# Antibody variants against the XisI protein

Target, the XisI protein from Bacteroidota: MDKITQYQQIILALLQEYAAIKKTLTPGITSQLLIDRENHHYQLLSIGWHNNRFTYTIAFHFDIIDGKIWIQQNNTDALIADELVEKGVSREDIVLGFVPEKAREYSGYGMG

Starting antibody Fv, numbered sequentially along each chain: VH: QITLKESGPTLVKPTQTLTLTCTFSGFSLGNTNVFVSWIRQPPGKALEWLASIYNPEFTIYNPSLKSRLTVTKDTSKNQVVLTMTNMDPVDTATYYCARLDNDTFDYWGQGTLVTVSS VL: DIQMTQSPSSLSTSVGDRVTITCRASQDISNKLAWYQQKPGKAPKLLIYDASSLQSGVASRFSGSGSGTDFTFTISSLQPEDVATYFCQQYYGVLSTFGQGTKLEIK

Computed backbone of the complex, before any changes:
Amino acid sequence: MDKITQYQQIILALLQEYAAIKKTLTPGITSQLLIDRENHHYQLLSIGWHNNRFTYTIAFHFDIIDGKIWIQQNNTDALIADELVEKGVSREDIVLGFVPEKAREYSGYGMG
Amino acid sequence: QITLKESGPTLVKPTQTLTLTCTFSGFSLGNTNVFVSWIRQPPGKALEWLASIYNPEFTIYNPSLKSRLTVTKDTSKNQVVLTMTNMDPVDTATYYCARLDNDTFDYWGQGTLVTVSS
Amino acid sequence: DIQMTQSPSSLSTSVGDRVTITCRASQDISNKLAWYQQKPGKAPKLLIYDASSLQSGVASRFSGSGSGTDFTFTISSLQPEDVATYFCQQYYGVLSTFGQGTKLEIK
Repeated sequence: MDKITQYQQIILALLQEYAAIKKTLTPGITSQLLIDRENHHYQLLSIGWHNNRFTYTIAFHFDIIDGKIWIQQNNTDALIADELVEKGVSREDIVLGFVPEKAREYSGYGMG
Repeated sequence: QITLKESGPTLVKPTQTLTLTCTFSGFSLGNTNVFVSWIRQPPGKALEWLASIYNPEFTIYNPSLKSRLTVTKDTSKNQVVLTMTNMDPVDTATYYCARLDNDTFDYWGQGTLVTVSS
Repeated sequence: DIQMTQSPSSLSTSVGDRVTITCRASQDISNKLAWYQQKPGKAPKLLIYDASSLQSGVASRFSGSGSGTDFTFTISSLQPEDVATYFCQQYYGVLSTFGQGTKLEIK
């Protein structure tokens, strides 16, 4: 199994795990997995109306770019990059895309 | 309306650990490219940046102080917590939390003076 | 570390006067410089970013110029409420550093 296919499977398993987690106190809000397997774009988001407020929040956005997993969004308190490492992703193959390029050397992950 | 407020002890003895909490409102760390930062100002001296946090996976520390600093956040409470170990009288300063947006500090808390003495 | 040298350290002048304060960086920082106002006992307030861009809600009498290593902050006509310490911040590097400040007083 090549590295890109392995990373895709890790991302999908991780996102499905988080999608299965439900908040029973938030009626009207659903979770959606938005998956582009061919171009390697992977999102989990929450959307809907609750208490006359519209929610549209991206919890995670992963891209695979040049063999590396880019975390473009983590709008949670989870240590999602560490979870990727625990599932077998090399630290140098993880890029915190939301971090400015000049600061990535301080992240402990890849440079991009 | 964007606000930040520092809370914690105002007097700490040498060698003790300082814990300060920044409570903020009017923005979220997970929805934008902004950070919450800790900055201190010793009496009559220049400001010194201590740390900036976006989420638990990325916190940047001032390298000269990195071994003594820990910054964490609790998104559900809109709080960021600074912990600084082994306090010394030279660490006496006003401690601010501020929002870092596009590399500048556009909103600041009122600050809290922390005095380190026996 | 990128060091910021600010001058003068203090300045006393009259209402209506033009005020000029300078910051010099120890290396080229492009236009990555901000100016702050700090009144006694108060938190700093961002006035100018990217050397010359005025922050929203800031009076037009405040301005900035410069690029590279030499930067200037100007108050075109000093007002009584402008009594404060003014300082610069560089953000070219990840490790932001600040000037020591210029204390501005009215005669």

All structures and effects described here are model predictions, untested by experiment.

## Heavy-chain Phe58Leu

Phe58, in CDR-H2, lay against the target's Leu96 and Val99 and its helix residues Ala103, Tyr106 and Ser107. With leucine, predicted affinity increased greatly, and this variant became the current lead.

Leu58 kept the helix contacts, while heavy-chain Phe35, Tyr54 and Glu57 reached target Pro100, Ala103 and Leu96, respectively. The smaller side chain may have let its neighbors settle closer, outweighing losses that included heavy-chain Lys73's salt bridge to target Asp77.

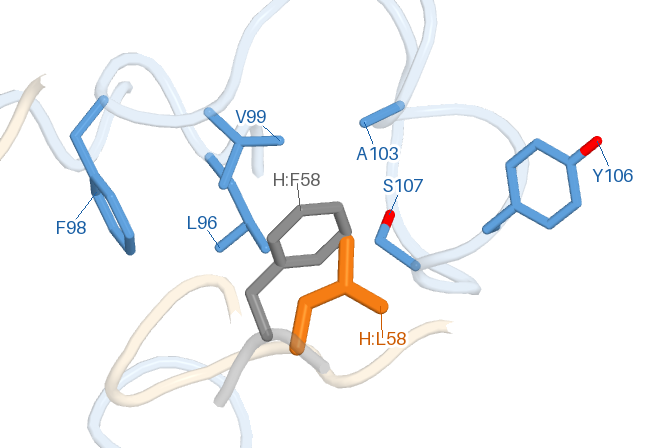
Heavy-chain Phe58Leu, with the old side chain gray, the new one orange and target residues including Ala103 and Tyr106 blue. The close-ups each come from a single predicted structure, whose polar contacts are dashed; some don't hold up in repeat predictions, and the text doesn't count them.

## Heavy-chain Glu57Tyr

In CDR-H2, Glu57 hydrogen-bonded to target Asn74 and the backbone of Ile80 and Ala81, and touched Leu79, Leu96 and Phe98. Tyrosine reduced predicted binding, so glutamate stayed.

The ring kept those partners and added a bond to target Ala78's backbone, so lost contacts did not explain the result. A carboxylate may better suit the backbone at the start of a helix.

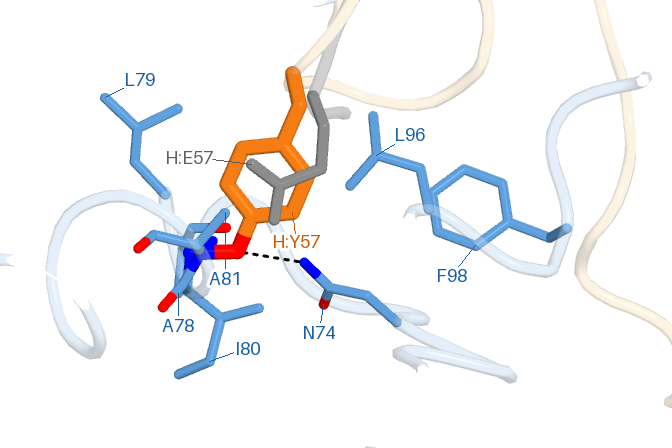
Heavy-chain Glu57Tyr beside target Asn74, Ala78, Ile80 and Ala81.

## Heavy-chain Asp103Ser

Asp103, in CDR-H3, formed a salt bridge with target Lys102. Predicted binding was about unchanged with serine, which was not kept.

Ser103 had no lasting contact, but light-chain Tyr92 gained a backbone hydrogen bond to the same lysine, possibly compensating.

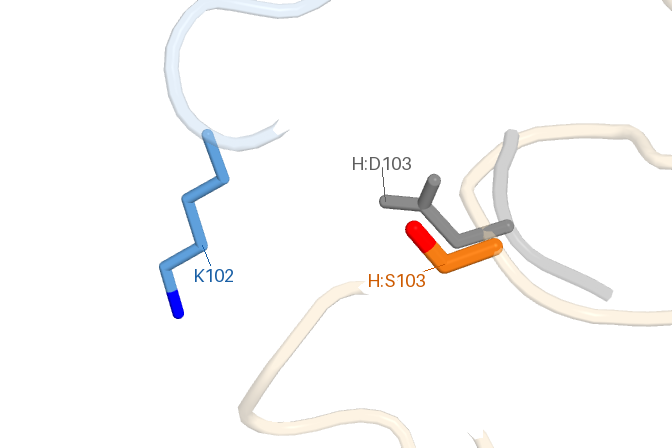
Heavy-chain Asp103Ser near target Lys102.

## Heavy-chain Leu58Ile

The current lead's Leu58 rested on target Ala103, Tyr106 and Ser107. Predicted affinity was lower with isoleucine, and leucine remained.

Ile58 traded target Ala103 for Leu96, and heavy-chain Glu57 lost touch with target Phe98. Because the isomers are equal in size, branching nearer the backbone probably fitted less well.

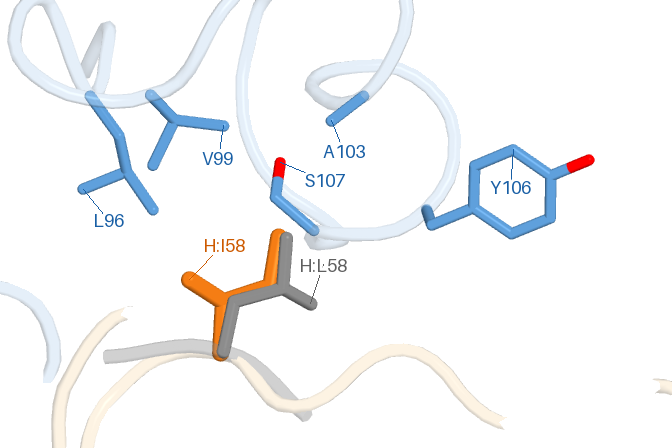
Heavy-chain Leu58Ile among target Leu96, Ala103, Tyr106 and Ser107.

## Heavy-chain Ile60His

Ile60, also in CDR-H2, touched target Ala103 and Tyr106. Predicted affinity decreased sharply with histidine, and the mutation was dropped.

His60 reached the same residues, but heavy-chain Leu58 lost its contact with target Tyr106. A polar ring may have disturbed this shared nonpolar patch.

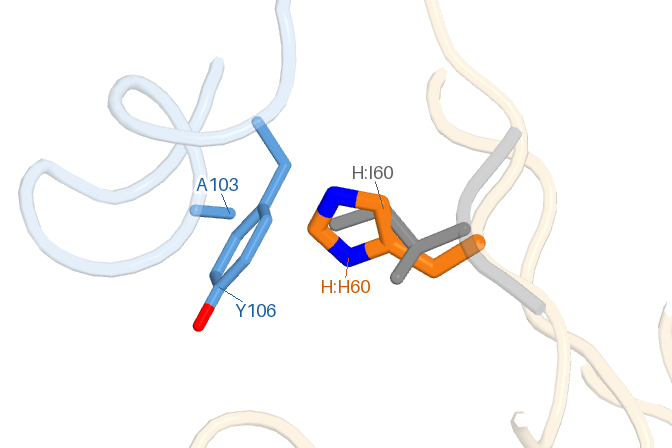
Heavy-chain Ile60His beside target Ala103 and Tyr106.

## Light-chain Tyr91His

Tyr91, in CDR-L3, hydrogen-bonded through its backbone to target Lys102. Histidine improved predicted binding and joined the current lead.

That bond persisted, and the lysine gained a bond to light-chain Tyr92's backbone and contact with light-chain Val94. Heavy-chain Thr75 exchanged packing against target Asp77 for a backbone hydrogen bond. The benefit seemed indirect, perhaps from the smaller ring letting the loop adjust.

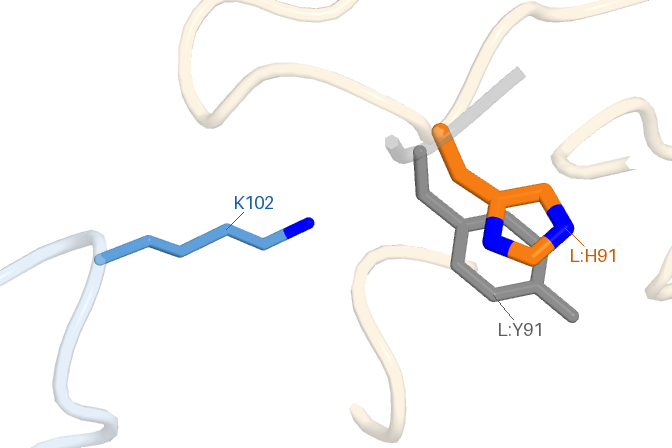
Light-chain Tyr91His near target Lys102.

## Heavy-chain Pro56Asn

Pro56, in CDR-H2, leaned on target Asp77. Predicted affinity was higher with asparagine, and this mutation was carried forward too.

Asn56 hydrogen-bonded to the backbone of that aspartate. Proline cannot donate a hydrogen bond, so asparagine probably suited this target loop better.

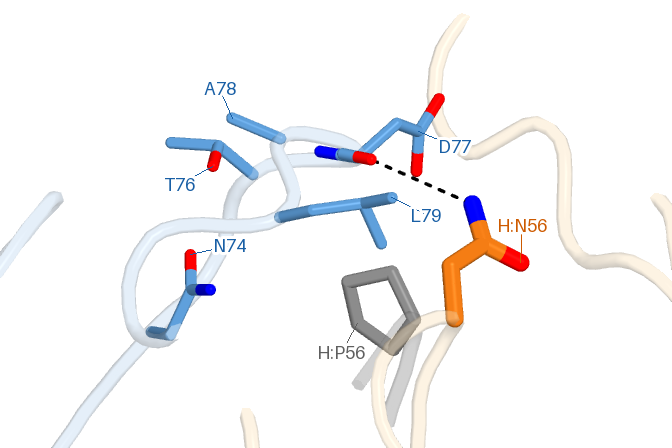
Heavy-chain Pro56Asn alongside target Asp77, Ala78 and Leu79.

## Heavy-chain Tyr54Leu

Tyr54, in CDR-H2, covered target Val99, Pro100 and Ala103. Leucine greatly reduced predicted binding and was set aside.

Leu54 touched target Phe98 and Val99, while heavy-chain Leu58 and Ile60 both lost target Ala103. Tyrosine's long, flat side chain may have helped seat the whole loop against the helix.

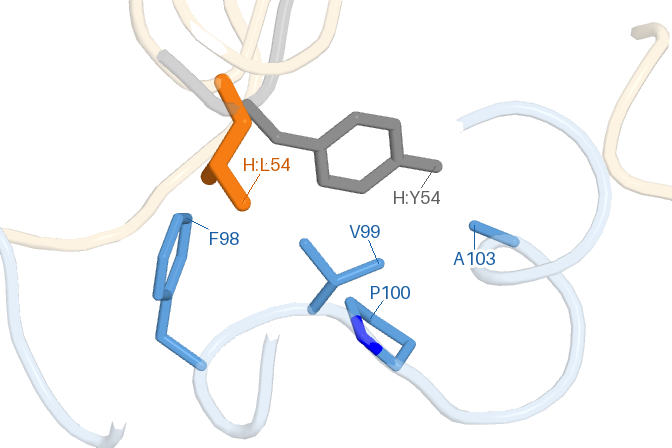
Heavy-chain Tyr54Leu with target Phe98, Val99, Pro100 and Ala103.

## Light-chain Leu95Phe

Leu95, in CDR-L3, sat against target Tyr106. Phenylalanine left predicted affinity about the same, so the current lead stood.

Phe95 met only that tyrosine, suggesting that an aromatic ring offered little beyond leucine's nonpolar surface.

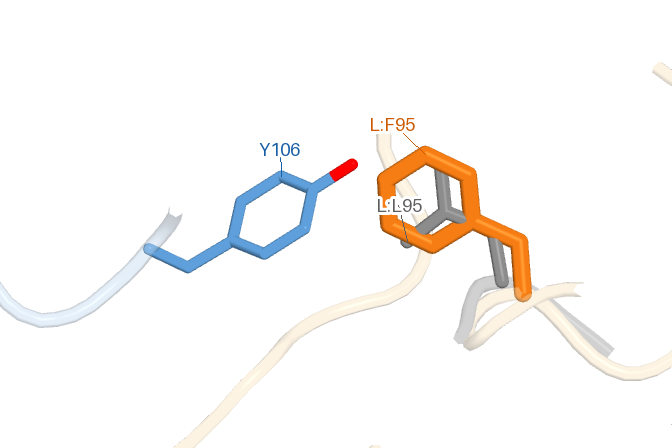
Light-chain Leu95Phe next to target Tyr106.

## Heavy-chain Thr32Gly

Thr32, in CDR-H1, only grazed target Asn75. Glycine was expected neither to help nor to hurt appreciably, and was not adopted.

Its backbone hydrogen-bonded to that asparagine, a gain possibly offset by greater loop flexibility.

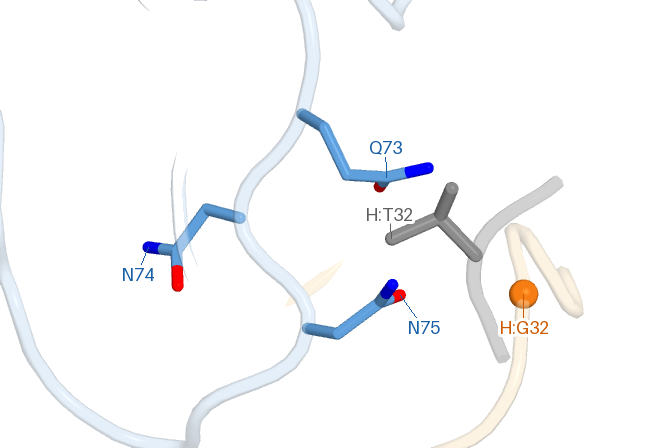
Heavy-chain Thr32Gly near target Gln73, Asn74 and Asn75.

## Heavy-chain Tyr54Ile

This variant put isoleucine in place of the tyrosine spanning target Val99, Pro100 and Ala103. Predicted affinity decreased, and tyrosine was retained.

Like leucine, Ile54 contacted target Phe98 and Val99, and heavy-chain Leu58 and Ile60 again lost target Ala103. Both aliphatic replacements apparently lacked the ring's reach.

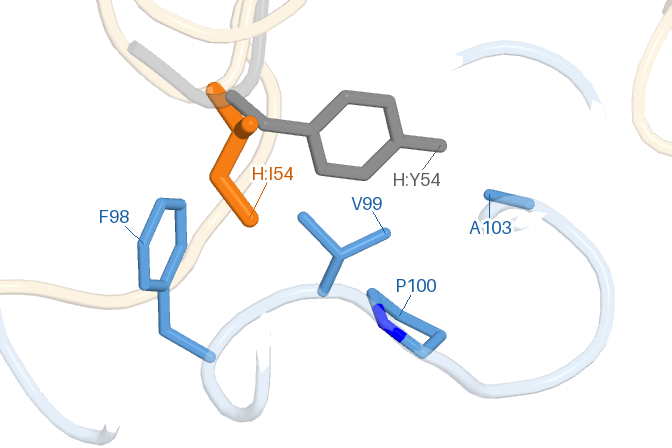
Heavy-chain Tyr54Ile with target Phe98, Val99, Pro100 and Ala103.

## Heavy-chain Asp103Tyr

Asp103 still paired with target Lys102 in the current lead. With tyrosine, predicted binding was essentially unchanged, and aspartate stayed.

Tyr103 touched target Pro100 and hydrogen-bonded to target Ala103's backbone, while the lysine lost both the salt bridge and its bond to light-chain His91. Gains and losses may have canceled.

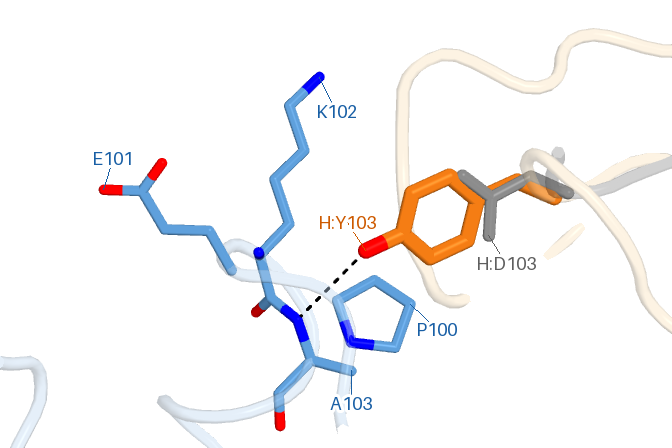
Heavy-chain Asp103Tyr beside target Pro100, Lys102 and Ala103.

## Heavy-chain Asn31Phe

Asn31, in CDR-H1, made only glancing contact with target Asn75. Predicted affinity held roughly steady with phenylalanine, which was not carried forward.

The ring found target Tyr56, but that contact was perhaps too peripheral to matter.

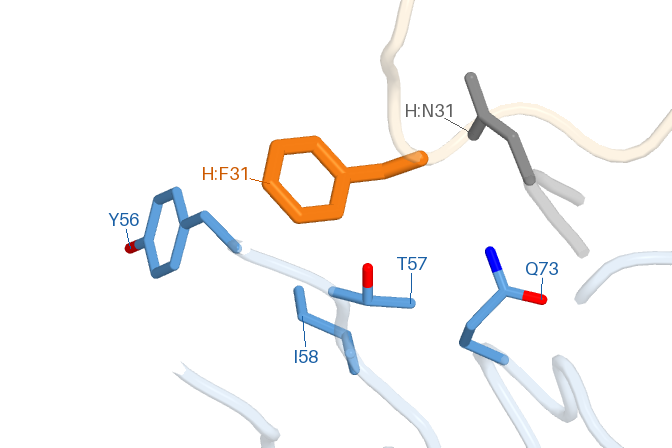
Heavy-chain Asn31Phe near target Tyr56 and Gln73, with the old binder overlaid on the new pose.

## Heavy-chain Leu58Thr

Leu58 now nestled among target Val99, Ala103, Tyr106 and Ser107. Threonine was expected to hurt binding substantially, so the current lead was kept.

Thr58 retained only target Val99 and Ser107. It was probably too short and polar to cover the helix face.

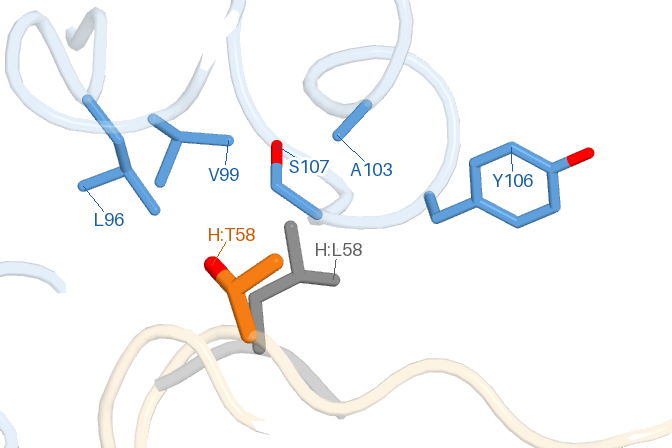
Heavy-chain Leu58Thr among target Val99, Ala103, Tyr106 and Ser107.

## Heavy-chain Leu58His

Histidine replaced the same leucine, between target Val99 and the helix. Predicted affinity was much lower, and leucine again stayed.

His58 touched target Leu96, Val99, Tyr106 and Ser107 and hydrogen-bonded to Ala103's backbone. These contacts may not have repaid the cost of burying a polar ring, and phenylalanine had already suggested that rings fitted poorly here.

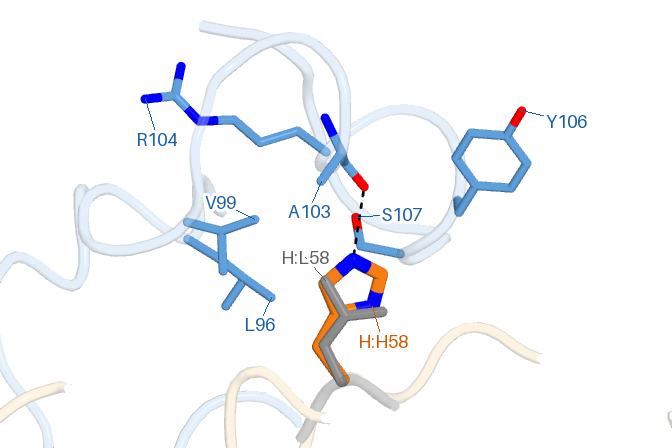
Heavy-chain Leu58His among target Leu96, Val99, Ala103 and Tyr106.

## Heavy-chain Glu57Tyr, revisited

With light-chain His91 and heavy-chain Asn56 now present, Glu57 still bonded to target Asn74 and the backbone of Ile80 and Ala81. This time tyrosine reduced predicted binding severely, and it was again left out.

Tyr57 gained a bond to target Ala78's backbone but lost Ala81 altogether. Both attempts suggested a preference for the carboxylate.

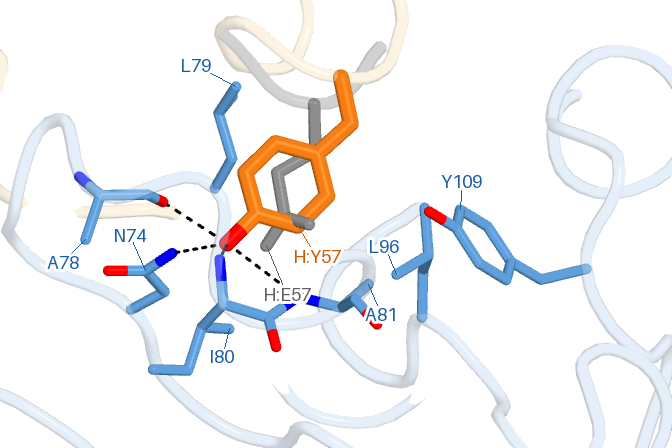
Heavy-chain Glu57Tyr with target Asn74, Ala78, Leu79, Ile80 and Ala81.

## What the predictions favored

The best design combined heavy-chain Phe58Leu and Pro56Asn with light-chain Tyr91His. Its predicted affinity was far higher than the starting antibody's, and its interface was modeled with confidence.

Its sequence: VH: QITLKESGPTLVKPTQTLTLTCTFSGFSLGNTNVFVSWIRQPPGKALEWLASIYNNELTIYNPSLKSRLTVTKDTSKNQVVLTMTNMDPVDTATYYCARLDNDTFDYWGQGTLVTVSS VL: DIQMTQSPSSLSTSVGDRVTITCRASQDISNKLAWYQQKPGKAPKLLIYDASSLQSGVASRFSGSGSGTDFTFTISSLQPEDVATYFCQQHYGVLSTFGQGTKLEIK

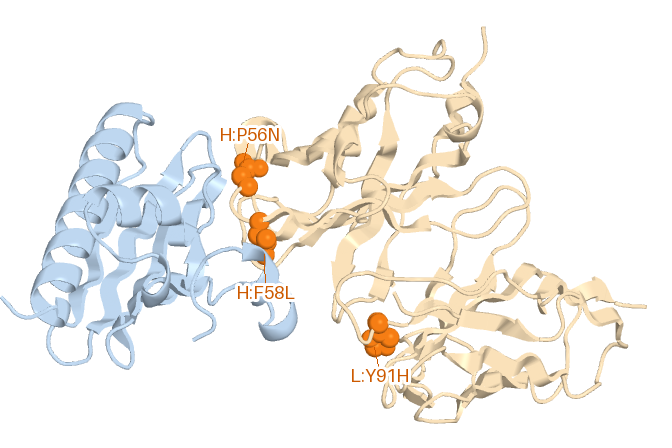
The final complex, with the target pale blue, the antibody pale orange and the mutated side chains as orange spheres.

CDR-H2 carried much of the interface. Against target Val99, Pro100, Ala103 and Tyr106, the predictions favored a closely shaped heavy-chain cluster: aromatic Tyr54 with aliphatic Leu58 and Ile60. From target Asn74 to Ala81, they favored hydrogen-bonding side chains, namely the amide of heavy-chain Asn56 and the carboxylate of Glu57. Near target Lys102, light-chain histidine was preferred to tyrosine at 91, although the contact ran through its backbone.

Heavy-chain positions 31, 32 and 103 and light-chain position 95 tolerated the mutations tried without benefit. On the heavy chain, the predictions argued against leucine or isoleucine at 54, tyrosine at 57, rings or beta-branched residues at 58, and histidine at 60. Shape and polarity appeared to matter more than added contacts.